# Fitting a helical minibinder to the β-sheet of frataxin

A tryptophan stands out on the β-sheet of frataxin from *Anaeramoeba flamelloides*, amid other aromatic and aliphatic side chains and a rim of polar groups. A 78-residue minibinder lays its second and third helices across this face. All structures and effects described here are computational predictions, not measurements.

Target sequence: MKATSREIFSTPTEEPLTSQSNNFSEIERESFSKEMITEEYQPIYSEDRHTLVNFSQLAEKKLKELLTYLRQFEDDFISYDENYETFLEKGLLSIFFSLKGNYIINKHSGTQKIWFVSPLSGNDTFFYDCKVSNWINSEGQNLDQRLENELEIIIGKH

Starting binder: MKDSEAEELAEEIKRELKEAAGSGPEGINEIVRSVFRIFREAKKHAKDDEERDEVSEVLIEVMMIAMEKYKEREEDER

Structure prediction before any mutation:
Amino acid sequence: MKATSREIFSTPTEEPLTSQSNNFSEIERESFSKEMITEEYQPIYSEDRHTLVNFSQLAEKKLKELLTYLRQFEDDFISYDENYETFLEKGLLSIFFSLKGNYIINKHSGTQKIWFVSPLSGNDTFFYDCKVSNWINSEGQNLDQRLENELEIIIGKH
Amino acid sequence: MKDSEAEELAEEIKRELKEAAGSGPEGINEIVRSVFRIFREAKKHAKDDEERDEVSEVLIEVMMIAMEKYKEREEDER
């Protein structure tokens, strides 16, 4: 069947975001979340720029950080699998190994979580924990560490 | 009802994955690449977060089936 041909975005604009909740930097001041009711929920307000921070911006930032990590070590992954590919588009990070299958790390707005789908370990979900300023699963594992450990297993680095 | 087109697409892709399993990992890989190309295009046209979520959910369902085909092949080869 065809891909959907509906509009891709109502707003293609990036919304720069620099605030964090519990582990704020001195350059970026954060206030307590202010409830903004009704239509679009914006739980975090940054006084530094009068910018609202939400799940979507935090998740996109994390996915871009993961992509940067993947590109930094791209030579190792290509040495293992010459068909290795990765991309990040519209909140979905894909990591393809022709020998093992595909990782999908996806921003899921309805649950406010990052969905982690691994050809090695199956499905998991990660939520943003403001106290540690990072994405963790129900067992307290960091998303970064989880992915890094699995990739080392896949390419044989232990 | 909105998912009926996505369900039809998912069923077609599942059928193609079953046929490609006999071709080894290259056949499965071609289908996986095509699936991602289709779903990346679908994501570009999604109007809001709900539609983006729906596209991702279908993609993930299809890819879990593809992962099963990779695993079946590895087990058959020992």
């Amino acid at each position: 069947m065809k891909a959907t041909s509906r509009e891709i975005f109502s707003t293609p604009t990036e919304e720069p975001l620099t605030s964090q909740s519990n582990n704020f930097s001195e350059i970026e001041r954060e206030s307590f979340s202010k409830e903004m009711i009704t239509e679009e929920y914006q739980p975090i307000y940054s006084e530094d720029r009068h910018t609202l921070v939400n799940f979507s911006q935090l998740a996109e930032k994390k996915l871009k950080e993961l992509l940067t990590y993947l590109r930094q070590f791209e030579d190792d992954f290509i040495s293992y699998d010459e068909n290795y590919e990765t991309f990040l588009e519209k909140g979905l990070l894909s990591i393809f190994f022709s020998l093992k299958g595909n990782y999908i790390i996806n921003k899921h707005s309805g649950t406010q979580k990052i969905w982690f789908v691994s050809p090695l370990s199956g499905n998991d979900t990660f939520f943003y924990d403001c106290k540690v300023s990072n994405w963790i699963n129900s067992e307290g594992q960091n998303l970064d560490q989880r992915l890094e450990n699995e990739l080392e297993i896949i390419i044989g680095k232990h | 009802m909105k998912d009926s087109e996505a369900e039809e697409l998912a069923e077609e892709i599942k059928r193609e994955l079953k046929e490609a399993a006999g071709s080894g990992p290259e056949g499965i890989n071609e289908i996986v690449r095509s699936v991602f190309r289709i779903f990346r295009e679908a994501k570009k046209h999604a109007k809001d977060d709900e539609e983006r979520d729906e596209v991702s959910e279908v993609l993930i369902e299809v890819m879990m089936i593809a992962m099963e085909k990779y695993k079946e092949r590895e087990e058959d080869e020992r």

Mutations are always in the binder, and residues numbered above 78 always belong to the target. Helix 2 initially covers F87, E89 and F96, while helix 3 runs from the S109 loop past W115 to P119. Each variant is compared with the template, meaning the best design so far.

## V32L + R52I + M67Q

Given these mutations, the model expects essentially unaltered binding. L32 loses the contact V32 had with F96, and I52 only grazes K90. Q67 keeps methionine's contact with P119 but lets go of V117. The binder settles a little differently, and the starting design remains the template.

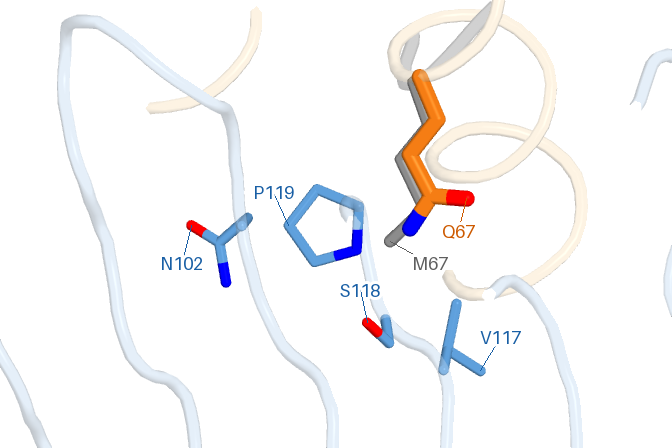
M67Q near target V117, S118 and P119, with the old binder overlaid on the new pose, the old side chain gray, the new one orange and target residues blue. Here and below, any dashes link polar atoms that lie close in one sampled model; only those that persist from model to model count as bonds in the text.

## M67V

M67V is a large predicted loss for binding. Methionine lies against V117 and P119, but with valine the model cannot place the binder reliably. A short, β-branched residue may lack the reach of methionine or glutamine, and it is less comfortable in a helix.

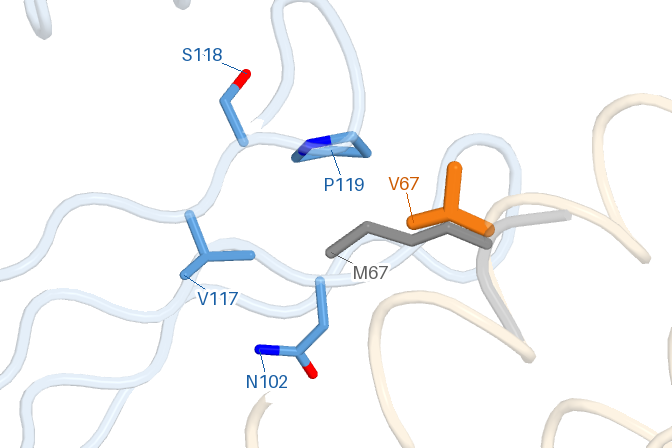
M67V laid onto the earlier pose, beside target V117, S118 and P119.

## F36V + E54Y + M67Q

With this combination, predicted binding improves over the template. F36 spanned F87, S94, N102 and I104, whereas V36 touches only F87. Position 54 stays off the target, and Q67 again meets P119.

The binder repositions, bringing R33 against F96 and K44 against E89. Removing a bulky ring may let helix 2 sit better, but no mutation is isolated here. All three carry forward in the new template.

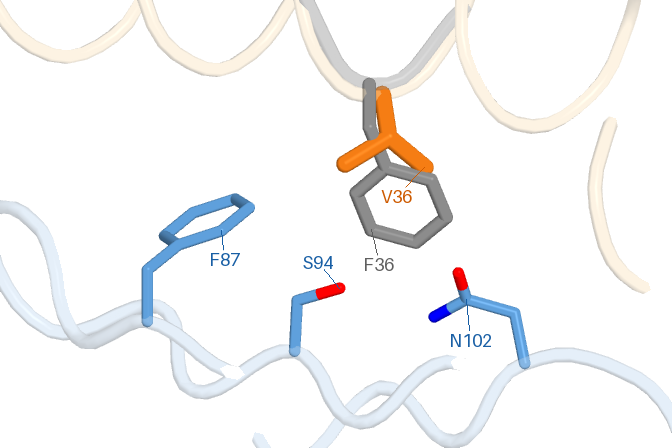
F36V near target F87, S94 and N102, with the old binder overlaid on the new pose.

## D53E

In this binder, D53E sharply reduces predicted binding. D53 nestles against H108 and S109 and hydrogen-bonds to the backbone of S109 and G110, a natural job for a carboxylate facing a loop's amide groups. Glutamate keeps the charge, yet yields no dependable placement. Its extra length may be awkward in this particular template.

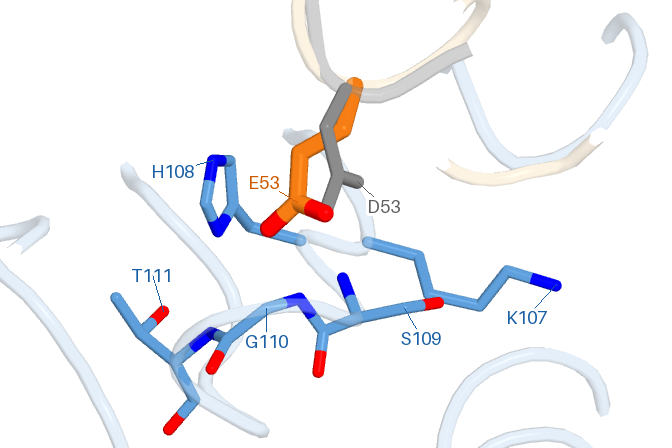
D53E laid onto the earlier pose, beside target H108, S109 and G110.

## A6R + R33F + D53S

The model estimates that these mutations greatly diminish binding, leaving the binder's position uncertain. A6 had no persistent target contact. Phenylalanine cannot reproduce R33's salt bridge to E85, and serine lacks the carboxylate D53 offers the S109 loop. Either loss could contribute.

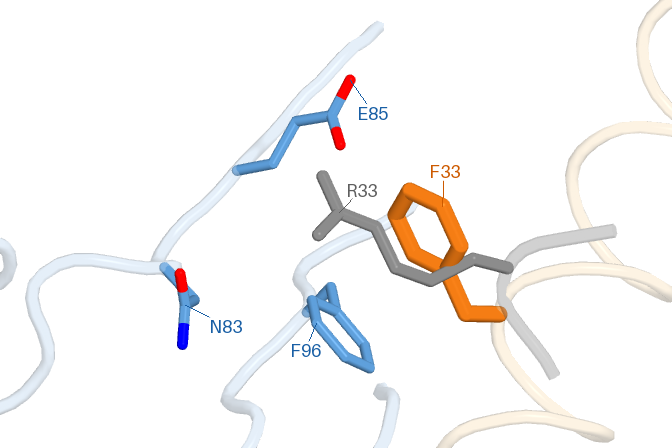
R33F with target N83, E85 and F96.

## E12A + R33N + E57Q

Given this set, expected binding is much weaker. Position 12 stays clear of the target. N33 keeps F96 but loses the E85 salt bridge, while Q57 keeps W115 but loses the H108 hydrogen bond and a contact with target I37. As the binder moves, its M64 also leaves target F32. The lost polar partnerships are plausible causes, though their effects cannot be separated.

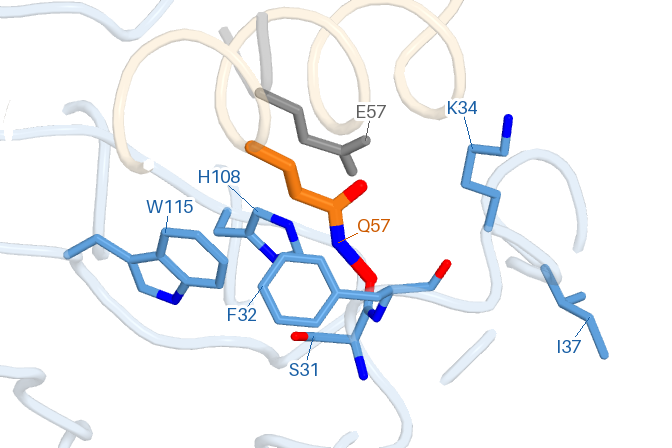
E57Q with target I37, H108 and W115.

## E11K

E11K is binding-neutral in the prediction. Neither side chain at this helix 1 position holds on to the target, which probably explains why reversing the charge matters so little. Elsewhere, E57 leans onto H108 and M64 leaves target F32. The template is unchanged.

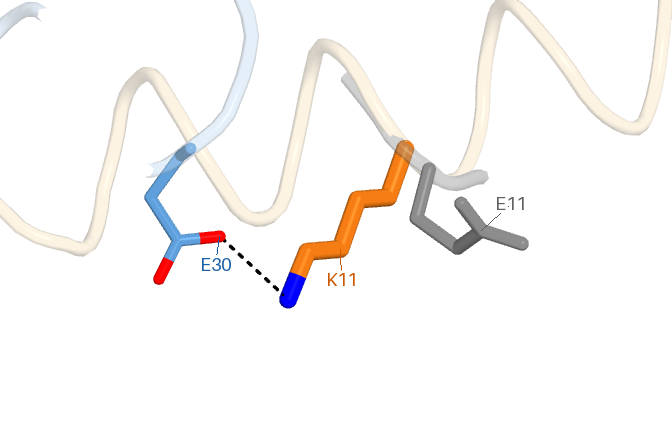
E11K and target E30, with the old binder overlaid on the new pose.

## K43Y

With K43Y, modelled binding improves over the template. Lysine touched L92 and hydrogen-bonded to N106. Tyrosine gives up that bond, but lies across E89, G91 and L92 and hydrogen-bonds to the G91 backbone. A broad ring with a polar tip seems well suited here, since glycine leaves the backbone accessible.

In the adjusted pose, R73 bonds to the backbone of S98 and L99, although R52 comes close to the similarly charged K90. Y43 joins the template.

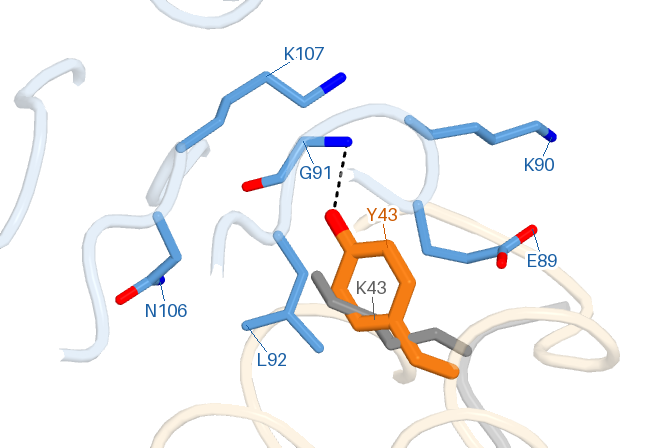
K43Y with target E89, G91, L92 and N106.

## R33Q + R40K + Y70F

In this binder, these mutations do not appreciably alter predicted binding. R33, which no longer has its salt bridge in this template, becomes a glutamine that keeps F96 and hydrogen-bonds to E85. K40 still rests on F87 and E89 but lacks arginine's salt bridge to E89. F70 retains K100 and loses G101. These trades and others nearby apparently balance, and the template stays.

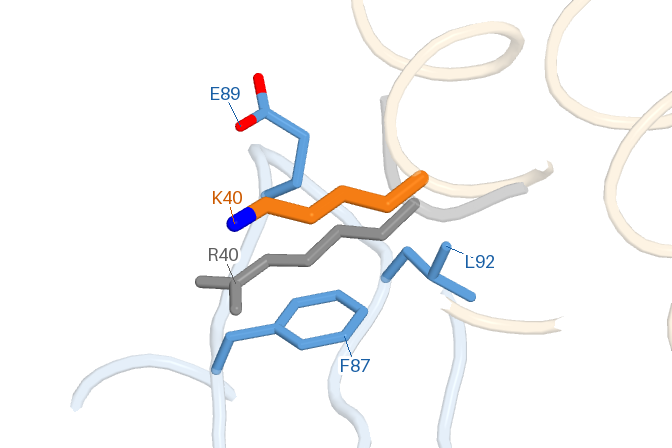
R40K near target F87, E89 and L92, with the old binder overlaid on the new pose.

## E7N + V32L + D53E

The model estimates little change in binding from this trio. Position 7 makes no lasting contact, and L32 again loses F96. E53 preserves the backbone bonds to S109 and G110 and adds a hydrogen bond to H108.

So glutamate can fit, despite its earlier result. Y43, the accompanying mutations or the altered pose may make room for it. None of these mutations is kept.

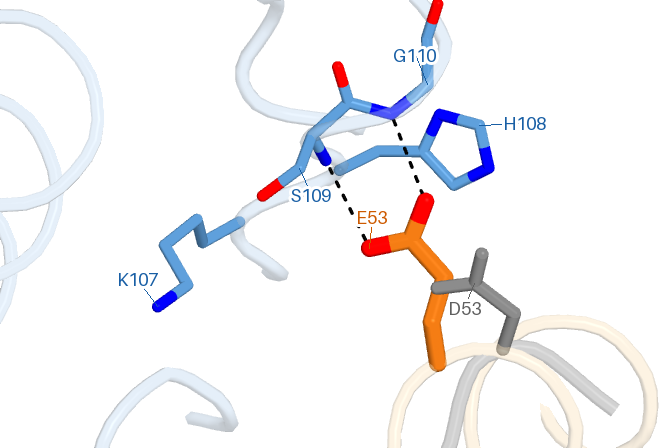
D53E near target H108, S109 and G110, with the old binder overlaid on the new pose.

## V36I + D53A + S56D

Given these substitutions, the model expects greatly diminished binding. I36 extends from F87 to L92 and I104. A53 merely brushes S109, losing the loop hydrogen bonds. D56, replacing a loosely engaged serine, meets H108 and bonds to the S109 backbone.

Moving the carboxylate a turn along the helix seems a poor substitute for D53, although the larger residue at 36 could also hurt. Y43 also slips off E89.

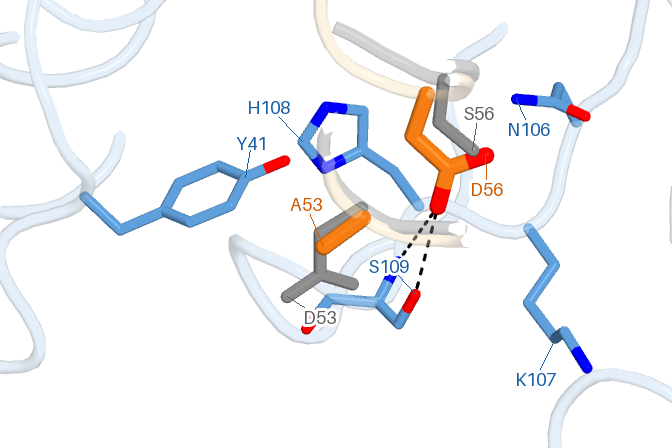
D53A and S56D near target N106, H108 and S109, with the old binder overlaid on the new pose.

## N29S

N29S is predicted to be roughly neutral for binding. Serine still touches S98 but loses asparagine's F96 contact and its bond to the S98 backbone. Y70 now bonds to that backbone, while R73 releases S98 and L99. This loop appears to accept alternative partners. The template keeps N29.

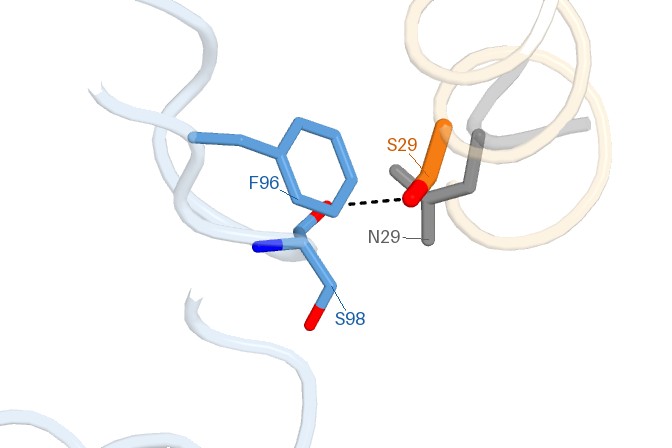
N29S with target F96 and S98.

## V32Y + V36I + S56Q

With these mutations, predicted binding deteriorates versus the template. Y32 reaches beyond F96 to G101 and N102, I36 adds N102, and Q56 rests against N106 and bonds to the K107 backbone. Q67 loses its bond to the S118 backbone.

The added contacts do not explain the decline. Both variants containing I36 fare worse, which hints that bulk is unwelcome there, but neither tests it alone.

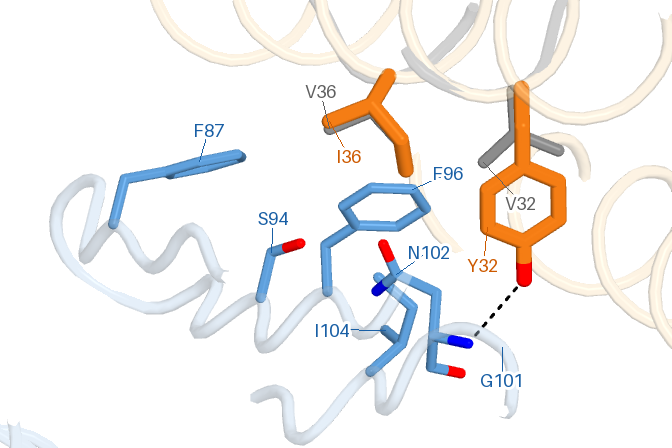
V36I and V32Y near target F87, F96, G101 and N102, with the old binder overlaid on the new pose.

## I60M

In this binder, I60M leaves expected binding about the same. Methionine keeps W115 and V117 but loses I104, which V36 and M63 pick up as the binder moves. Q67 comes away from S118 and P119. This hydrophobic patch seems to tolerate either nonpolar shape, and I60 stays.

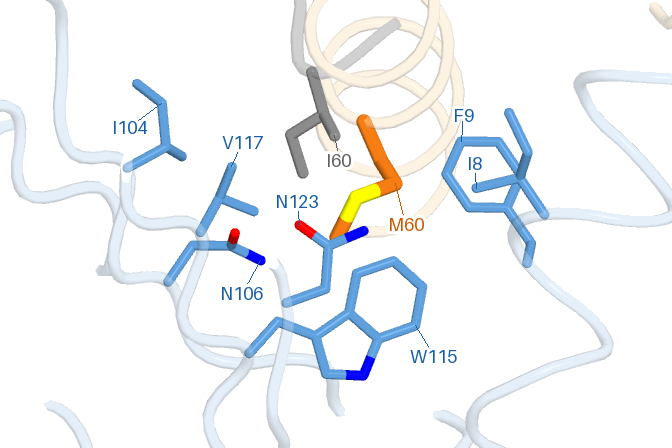
I60M with target I104, W115 and V117.

## K44R + M64K + K71Y

The model estimates that this combination hardly changes binding. R44 adds a salt bridge to the existing E89 contact. Position 64 only skims N123 with either side chain, and Y71 loses lysine's faint contact with P119. Other contacts rearrange, and the new ion pair brings no clear net benefit, so the template stands.

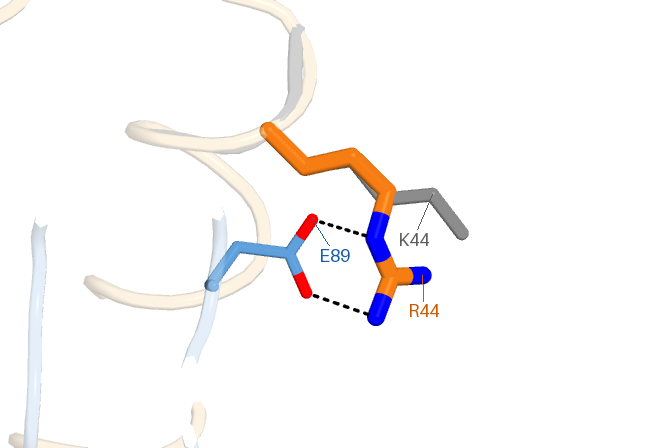
K44R with target E89.

## R52L

Given R52L, the model expects largely unaltered binding. Leucine removes the positive charge near K90 and lightly touches K90 and K107. However, Y43 moves toward K90, losing E89 and its G91 hydrogen bond, which may offset any relief from repulsion. R52 is retained.

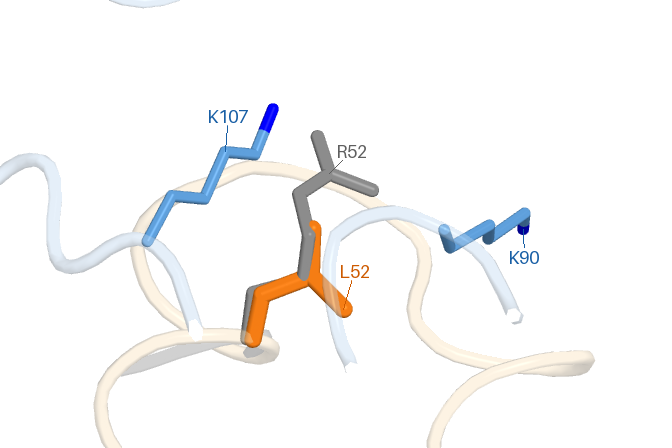
R52L near target K90 and K107, with the old binder overlaid on the new pose.

## The resulting design

The best design is the starting binder with F36V + K43Y + E54Y + M67Q. Its predicted binding is far better than at the start, and its interface is modelled with confidence.

Final binder: MKDSEAEELAEEIKRELKEAAGSGPEGINEIVRSVVRIFREAYKHAKDDEERDYVSEVLIEVMMIAQEKYKEREEDER

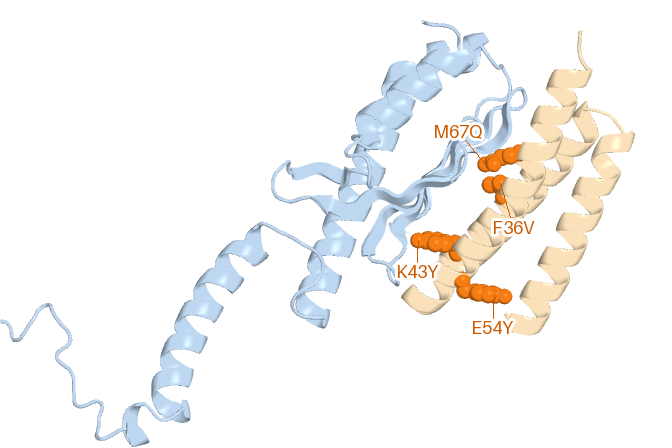
The whole final complex, with the target pale blue, the binder pale orange and side chains that differ from the start as orange spheres.

## What this target wants

On helix 2, the predictions favor tyrosine at 43, covering E89, G91 and L92 and bonding to the backbone. It is the only mutation that improves predicted binding on its own. A compact valine at 36 against F87 also looks suitable, though that evidence comes from combinations. Long basic residues at 40 and 44 complement E89.

On helix 3, they favor a carboxylate at 53 for the S109–G110 backbone, with aspartate the safer choice. Position 60 suits a nonpolar residue against W115 and V117, and 67 a long, unbranched one such as glutamine near P119. E57 is worth keeping beside H108 and W115. At the far end, Y70, R73 and E74 engage the S98–G101 stretch, with E74 pairing with K100.

The predictions argue against valine at 67 and, less directly, against removing the acid at 53 or enlarging 32, 36 and 56 together. Extra contacts alone are a poor guide here, because the binder often reseats and gives up others.